Researcher: What surface does this nanobody cover on its target, a NUDIX domain-containing protein from Clostridia?

Target sequence: MVQVAFYDRAEDSVYKFAVIGAKKDGRWLLCRHGKRNTWECPGGHREAGERIEDTAKRELFEETGAETYVLHPVCAYSCMRNGGEASFGMLYFAQIESLGILPDYEIAEVKCFDELPKEREFWTYPDIQPYLIEKLDSFIEKGLAKE

Starting nanobody: QVQLQESGGGLVQAGGSLRLSCAASGSISGKNAMGWYRQAPGKEREFVAGISSSGRTNYADSVKGRFTISRDNAKNTVYLQMNSLKPEDTAVYYCAVQIYDLSGGRPRPGGIERYWGQGTQVTVSS

In silico complex, binder last:
């Protein structure tokens, strides 16, 4: 249904969205939108006038209330549905130092997880975000986010 | 602009309870959130609890299960019920209000007006 591919980078103008794998105190920070029962990484679409890093910072704040953190670009990725046009996103890793007041927007809950379930029913995007987590795990294991 | 007045701080023994209040005056319209931060001597100010105008709450891990935040929108007042207090909770507690610029219907970090109270001292003795 959805095919995901990974790239080192792309031109900023190509990215339509940013997704942030966020960790605090060694645990994954995920968000649950509205009345859904599923979880997802913070992220969203670029708005007019933003560089993709600006999108990542805005979405991280909007969806977790994060106030201080270290943000690392990880890779570009693409999503393509059944032979349609590919859409490009930028994957970030954030080491969260502090959270603050959660903005009054679409997120009903933010939660820390020690381990992420593999069941499709857990994920809002079961065909995309588990593969992003694998990339993030590899990035972290190589020590690129030790700082 | 917006002015915040905290009350309810004081000295309490470990295991005790206190209830903080913070009344906001001035213009608070549209989407907003209120909350509490605290600062112990020699430490950075840290988040304690927040509540949006729609009633969604979030808490720092260190206070979850012990502290409860609530608000009265008609009075523009936020409350913090602090139970099972520990000496580590000793700090100046600051009320905060965040008012969002909803250009395009979305809160933005650069579009937030944040206001702080003067703080109220909470001291927990052992």
């Amino acid at each position: 249904m959805v095919q995901v591919a990974f790239y080192d980078r792309a031109e900023d103008s190509v990215y339509k969205f940013a997704v942030i794998g966020a960790k605090k105190d060694g645990r994954w920070l995920l968000c649950r939108h509205g009345k859904r029962n599923t979880w997802e990484c913070p992220g969203g679409h670029r708005e007019a006038g933003e560089r993709i890093e600006d999108t990542a910072k805005r979405e991280l704040f909007e969806e977790t209330g994060a106030e201080t953190y270290v943000l690392h670009p990880v890779c570009a990725y693409s999503c393509m549905r059944n032979g349609g046009e590919a859409s490009f996103g930028m994957l970030y890793f954030a080491q969260i130092e502090s959270l603050g007041i959660l903005p009054d927007y679409e997120i009903a809950e933010v939660k820390c997880f020690d381990e992420l379930p593999k069941e499709r029913e857990f994920w809002t995007y079961p065909d995309i975000q588990p593969y992003l987590i694998e990339k993030l795990d590899s990035f972290i294991e190589k020590g690129l986010a030790k700082e | 602009q917006v002015q915040l007045q905290e009350s309810g701080g004081g000295l309490v023994q470990a295991g005790g309870s206190l209830r903080l209040s913070c009344a906001a005056s001035g213009s608070i319209s549209g989407k907003n959130a209120m909350g509490w931060y605290r600062q112990a001597p020699g430490k950075e100010r840290e988040f304690v609890a927040g509540i949006s105008s729609s009633g969604r709450t979030n808490y720092a891990d260190s206070v979850k299960g012990r502290f409860t935040i609530s608000r009265d929108n008609a009075k523009n007042t936020v409350y913090l019920q602090m139970n099972s207090l520990k000496p580590e909770d000793t700090a100046v507690y600051y009320c905060a209000v965040q008012i969002y610029d909803l250009s395009g219907g979305r809160p933005r970090p650069g579009g937030i007006e944040r206001y702080w109270g003067q703080g109220t001292q909470v001291t927990v003795s052992s």

Modeller: It covers a loop around target residues G100 to I107, a helix bearing R58, F61 and E62, and nearby charged residues such as E47 and E67. Every structure and outcome here is computed, with nothing measured. Numbering is sequential along each chain, with no antibody scheme applied.

Researcher: Do the predictions say K31R/A33S/S54F should be avoided?

Modeller: Yes, predicted binding drops, so the start remains the running best. Binder R31 and S33 gain hydrogen bonds to the target backbone at D104 and L102, but F54 merely rests against target D104, where serine offers a hydrogen bond. Losing that polar partner may outweigh the gains, though the edits aren't separated.

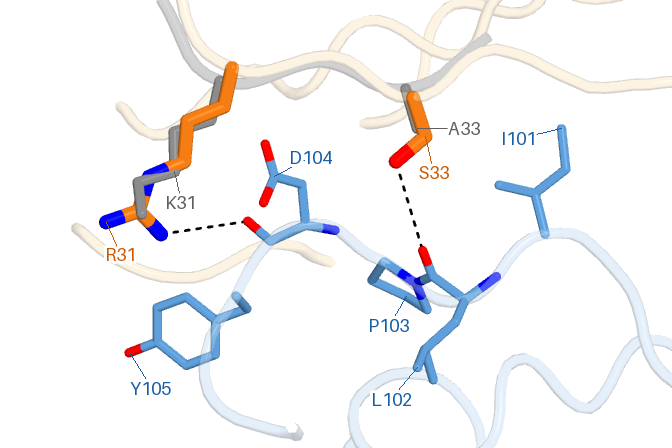
A33S and K31R beside target I101 to Y105, with old side chains gray, new ones orange and target residues blue. Each close-up shows one of several predicted models, with close polar atoms joined by dashes; only those that persist from model to model count as bonds in the text.

Researcher: True or false: K31S/R108K/R114E would cost the binder some predicted binding.

Modeller: True, a great deal, and the edits are dropped. The variant cannot be placed reliably. In the running best, binder K31 touches target D104, binder R108 pairs with target E47 and E50, and binder R114 with target E67. Turning that last salt bridge into two facing acids is a plausible cause.

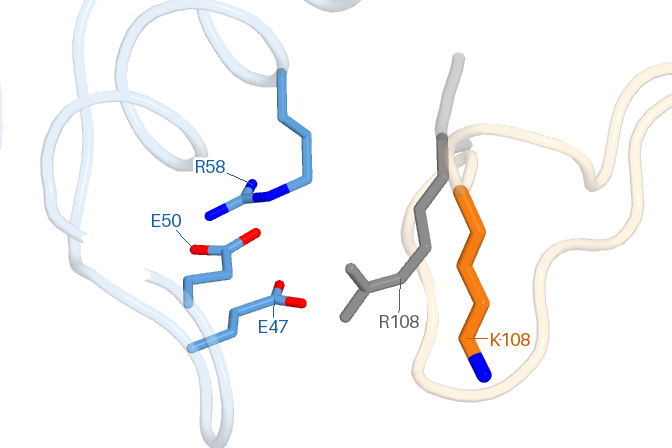
R108K with target E47, E50 and R58.

Researcher: Does I112Y/E113K weaken or strengthen binding?

Modeller: It strengthens predicted binding and becomes the running best. In CDR3, Y112 lies against target F61 as the isoleucine does, while binder position 113 has no stable contact either way. An aromatic ring may suit F61 better, although the charge reversal could also help near this acidic surface.

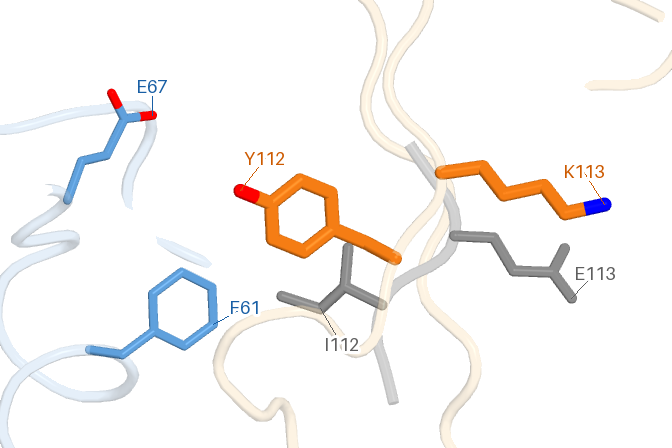
I112Y and E113K with target F61 and E67.

Researcher: Does the R56E/Q98K variant weaken or strengthen the association?

Modeller: It greatly weakens the modelled association and is set aside, with no dependable placement. Binder R56 normally hydrogen-bonds to the target backbone at Y105 and I107, and binder Q98 touches target I101. An acid near target D104 and a charge against hydrophobic I101 could both be costly.

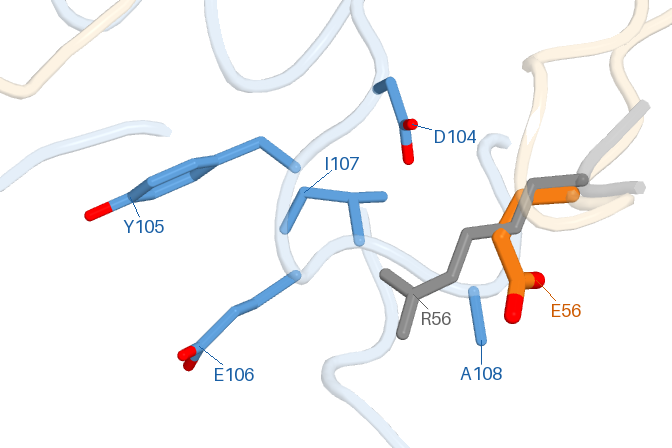
R56E with target D104 to A108.

Researcher: Weaker or stronger: the binder with R56K/P109F?

Modeller: Neither; predicted binding is about level, and the running best stands. Binder K56 keeps the backbone hydrogen bonds and adds a salt bridge to target D104. Binder F109 gives up proline's contact with target R58 and F61, and binder S53 loses its bond to D104. Gains and losses may cancel.

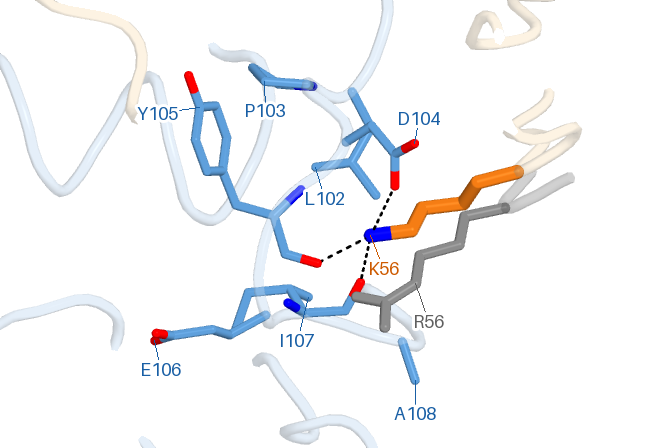
R56K with target L102 to A108.

Researcher: Should S54F/R56G/P107D be avoided?

Modeller: Yes, computed binding falls, and the edits are discarded. Binder F54 again forfeits the hydrogen bond to target D104, and G56 lets go of the target backbone. Binder D107 loses proline's fit against target E62, P103 and Y105, while neighbouring R106 loses salt bridges to target E47 and E59. Any of these could contribute.

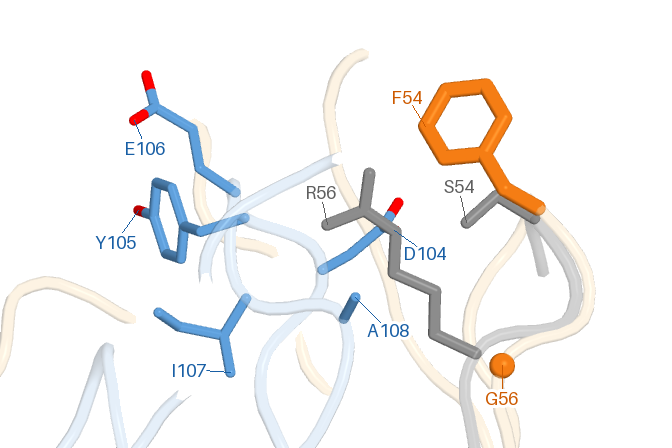
R56G and S54F with target D104 to A108.

Researcher: True or false: R56V/A96L/L102M would cost some binding.

Modeller: False; it gains predicted binding and is the new running best. Binder L96 settles against target I101, which alanine only grazes. Binder A33 also closes on I101, as Y37 and Q98 lose contact with it. Binder V56 gives up the backbone bonds, and M102 has no stable contact. Better hydrophobic cover for I101 is a likely explanation, though no variant isolates it.

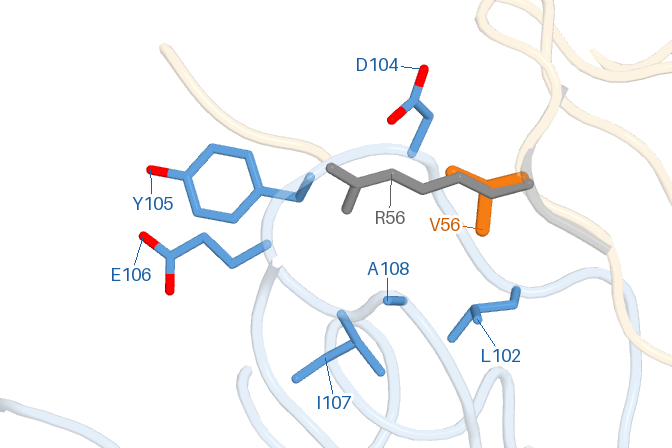
R56V with target L102 and D104 to A108.

Researcher: Does S54D/L96F weaken or strengthen binding?

Modeller: It sharply weakens predicted binding and isn't kept. No trustworthy complex emerges, so the reasons are inferred. Aspartate would face target D104 with a like charge in place of a hydrogen bond, and phenylalanine may be too bulky for leucine's space beside target I101.

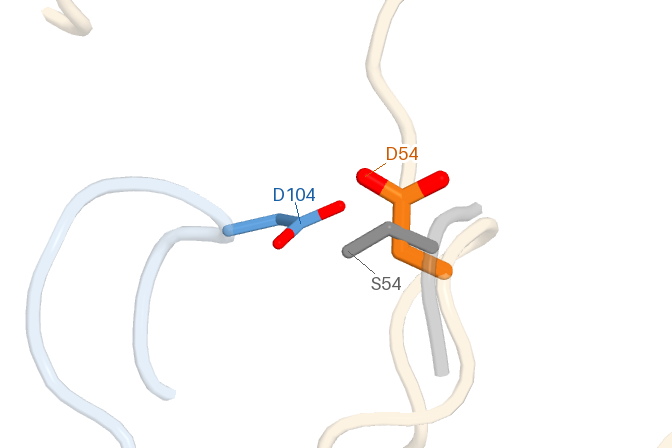
S54D with target D104.

Researcher: Does the G35V/S54T/Y112L variant weaken or strengthen the association?

Modeller: It weakens it greatly in the prediction, leaving the placement uncertain and the running best unchanged. Binder G35 just brushes target I101, so valine may crowd it. Threonine keeps a hydroxyl for target D104 but adds a methyl, and leucine removes the ring beside target F61. Their effects can't be separated.

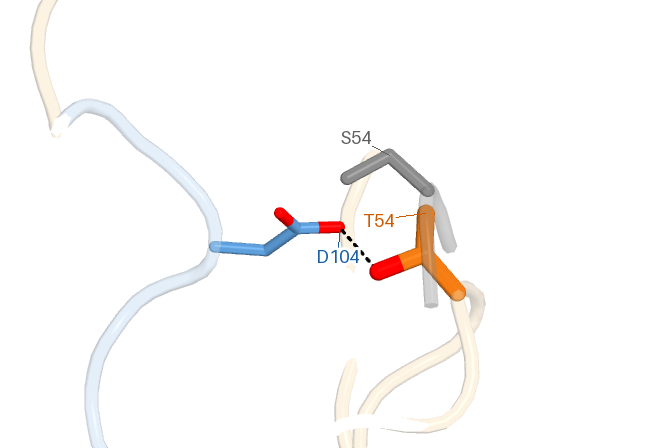
S54T with target D104.

Researcher: Weaker or stronger: the binder with G50M/R114K?

Modeller: Much weaker, as modelled, and not carried forward. There is no reliable structure. Binder G50 also lies at the edge of target I101, where methionine may not fit. Lysine retains the charge at binder position 114 but may not reproduce arginine's salt bridge to target E67.

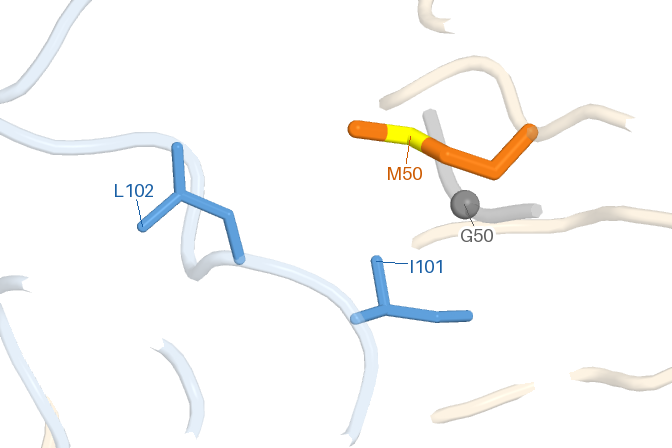
G50M with target I101 and L102.

Researcher: Should S52F/P109V be avoided?

Modeller: Yes, predicted binding drops steeply, so the running best stays. Binder F52 spreads across target I101 to D104 but loses serine's hydrogen bond to D104. Binder V109 keeps proline's contacts with target R58 and F61. The wider contact may not repay the lost bond, and removing proline could also loosen CDR3.

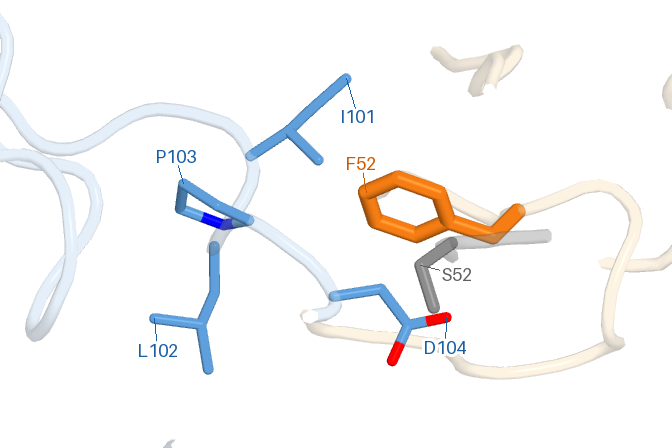
S52F with target I101 to D104.

Researcher: True or false: I51W/Y100M would cost some binding.

Modeller: True, computed binding falls, and both edits are dropped. Binder position 51 only skims target I101 with either side chain. Binder M100 loses tyrosine's contact with target P103, and binder K31 loses a hydrogen bond to the target's D104 backbone. A flat ring may suit that proline better than a flexible chain.

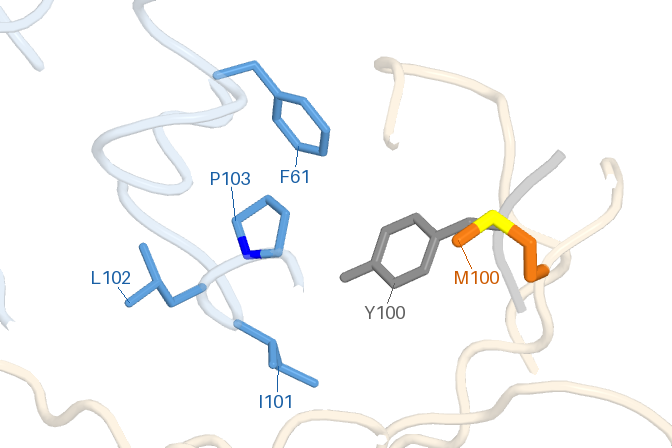
Y100M with target F61 and I101 to P103.

Researcher: Does V56R/Y100F weaken or strengthen binding?

Modeller: It strengthens predicted binding and takes over as the running best. Restored binder R56 regains the backbone bonds to target Y105 and I107 and forms a salt bridge with D104. Binder F100 keeps target P103 and also reaches F61. Either edit may help, and the earlier gain with R56V may have come despite the valine.

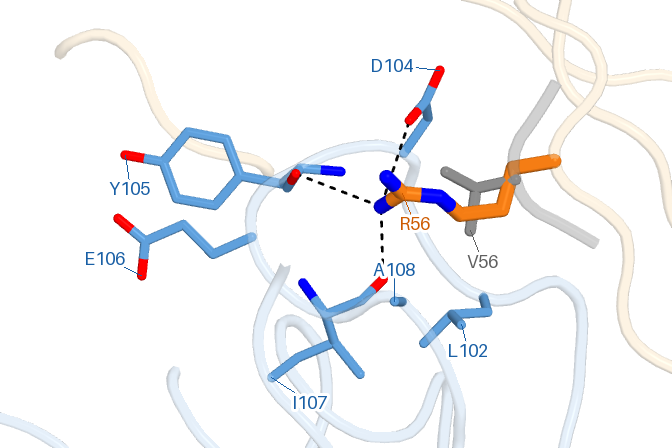
V56R with target L102 and D104 to A108.

Researcher: Does the R106G/P107Q variant weaken or strengthen the association?

Modeller: It weakens the predicted association severely and is rejected. Binder R106 forms salt bridges with target E47, E59 and E62, and binder P107 nestles against target E62, P103 and Y105. Neither replacement holds a stable contact, and the nanobody shifts on the target, suggesting that this pair anchors CDR3.

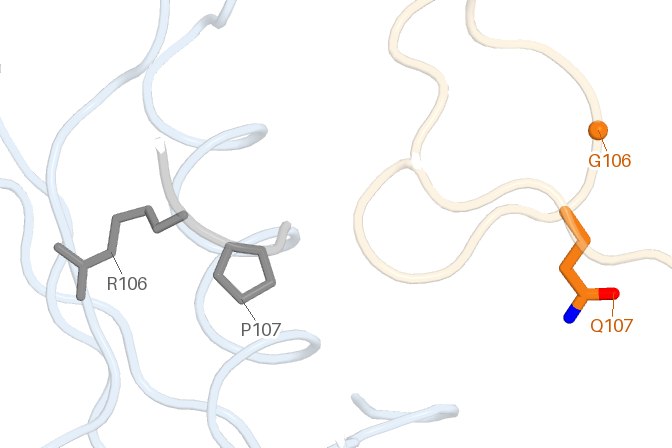
R106G and P107Q, with the old binder overlaid on the new pose and no target residue near enough to draw.

Researcher: Weaker or stronger: the binder with G105V/R114Y?

Modeller: Far weaker by prediction, so the running best holds. Binder V105 loses glycine's faint contact with target Y105. Binder Y114 trades the salt bridge to target E67 for a glancing touch on F61, and the bonds around target D104 rearrange. Every replacement of R114 accompanies a large loss, which suggests its bridge matters, though it never changes alone.

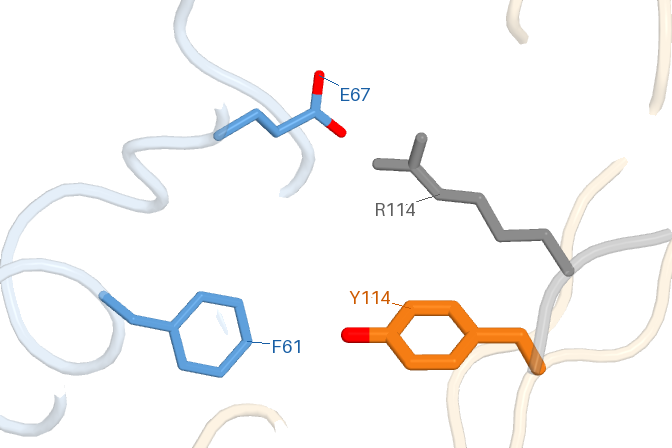
R114Y with target F61 and E67.

Researcher: Should G35Y/R56F/G105R be avoided?

Modeller: Yes, expected binding falls a long way, and the edits aren't kept. No credible placement appears. Phenylalanine cannot supply binder R56's salt bridge or side-chain hydrogen bonds, and large residues replace glycines near target I101 and Y105, where room may be scarce.

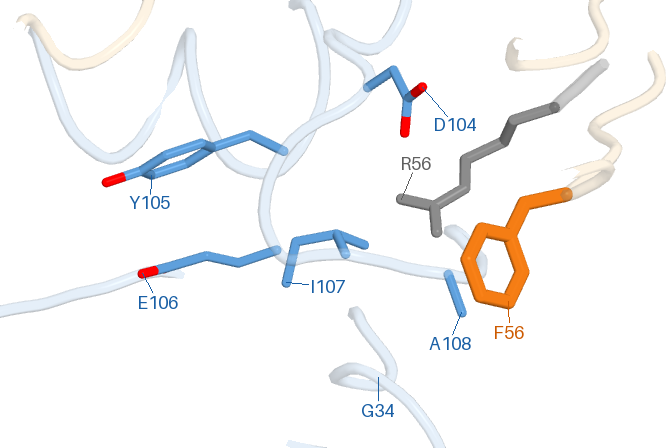
R56F with target G34 and D104 to A108.

Researcher: Which design is best overall?

Modeller: The one carrying A96L/Y100F/L102M/I112Y/E113K, which is predicted to bind far better than the start and has a confidently modelled interface.

Final sequence: QVQLQESGGGLVQAGGSLRLSCAASGSISGKNAMGWYRQAPGKEREFVAGISSSGRTNYADSVKGRFTISRDNAKNTVYLQMNSLKPEDTAVYYCLVQIFDMSGGRPRPGGYKRYWGQGTQVTVSS

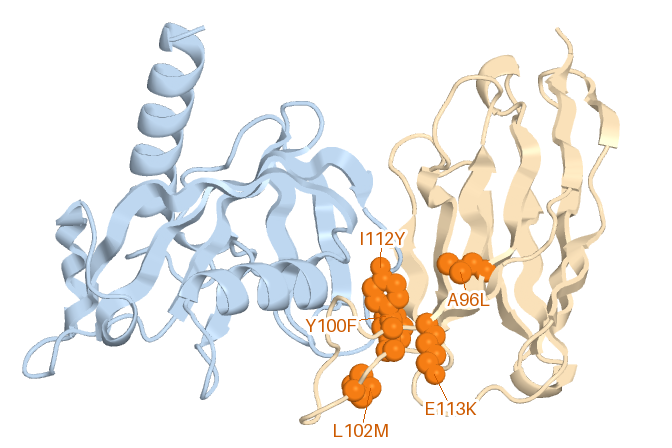
The whole final complex, with the target pale blue, the binder pale orange and side chains that differ from the start as orange spheres.

Researcher: What does this target want from a binder?

Modeller: The predictions favor hydrophobic cover for target I101, P103 and F61: leucine at binder position 96 and aromatic rings at 100 and 112, alongside framework F47. Around target D104 and the adjoining backbone they favor polar partners, namely binder S52, S54 and N58, with arginine or perhaps lysine at 56. For the target's glutamates they favor binder arginines at 106, 108 and 114, with P107 seated between the target's helix and loop.

Because the edits come in groups, each single-position lesson is an inference. With that caution, the predictions favor avoiding acids at binder positions 54, 56, 107 and 114, rings in place of the serines at 52 and 54, and extra bulk near target I101, whether from replacing binder G35 or G50 or from enlarging L96 to phenylalanine.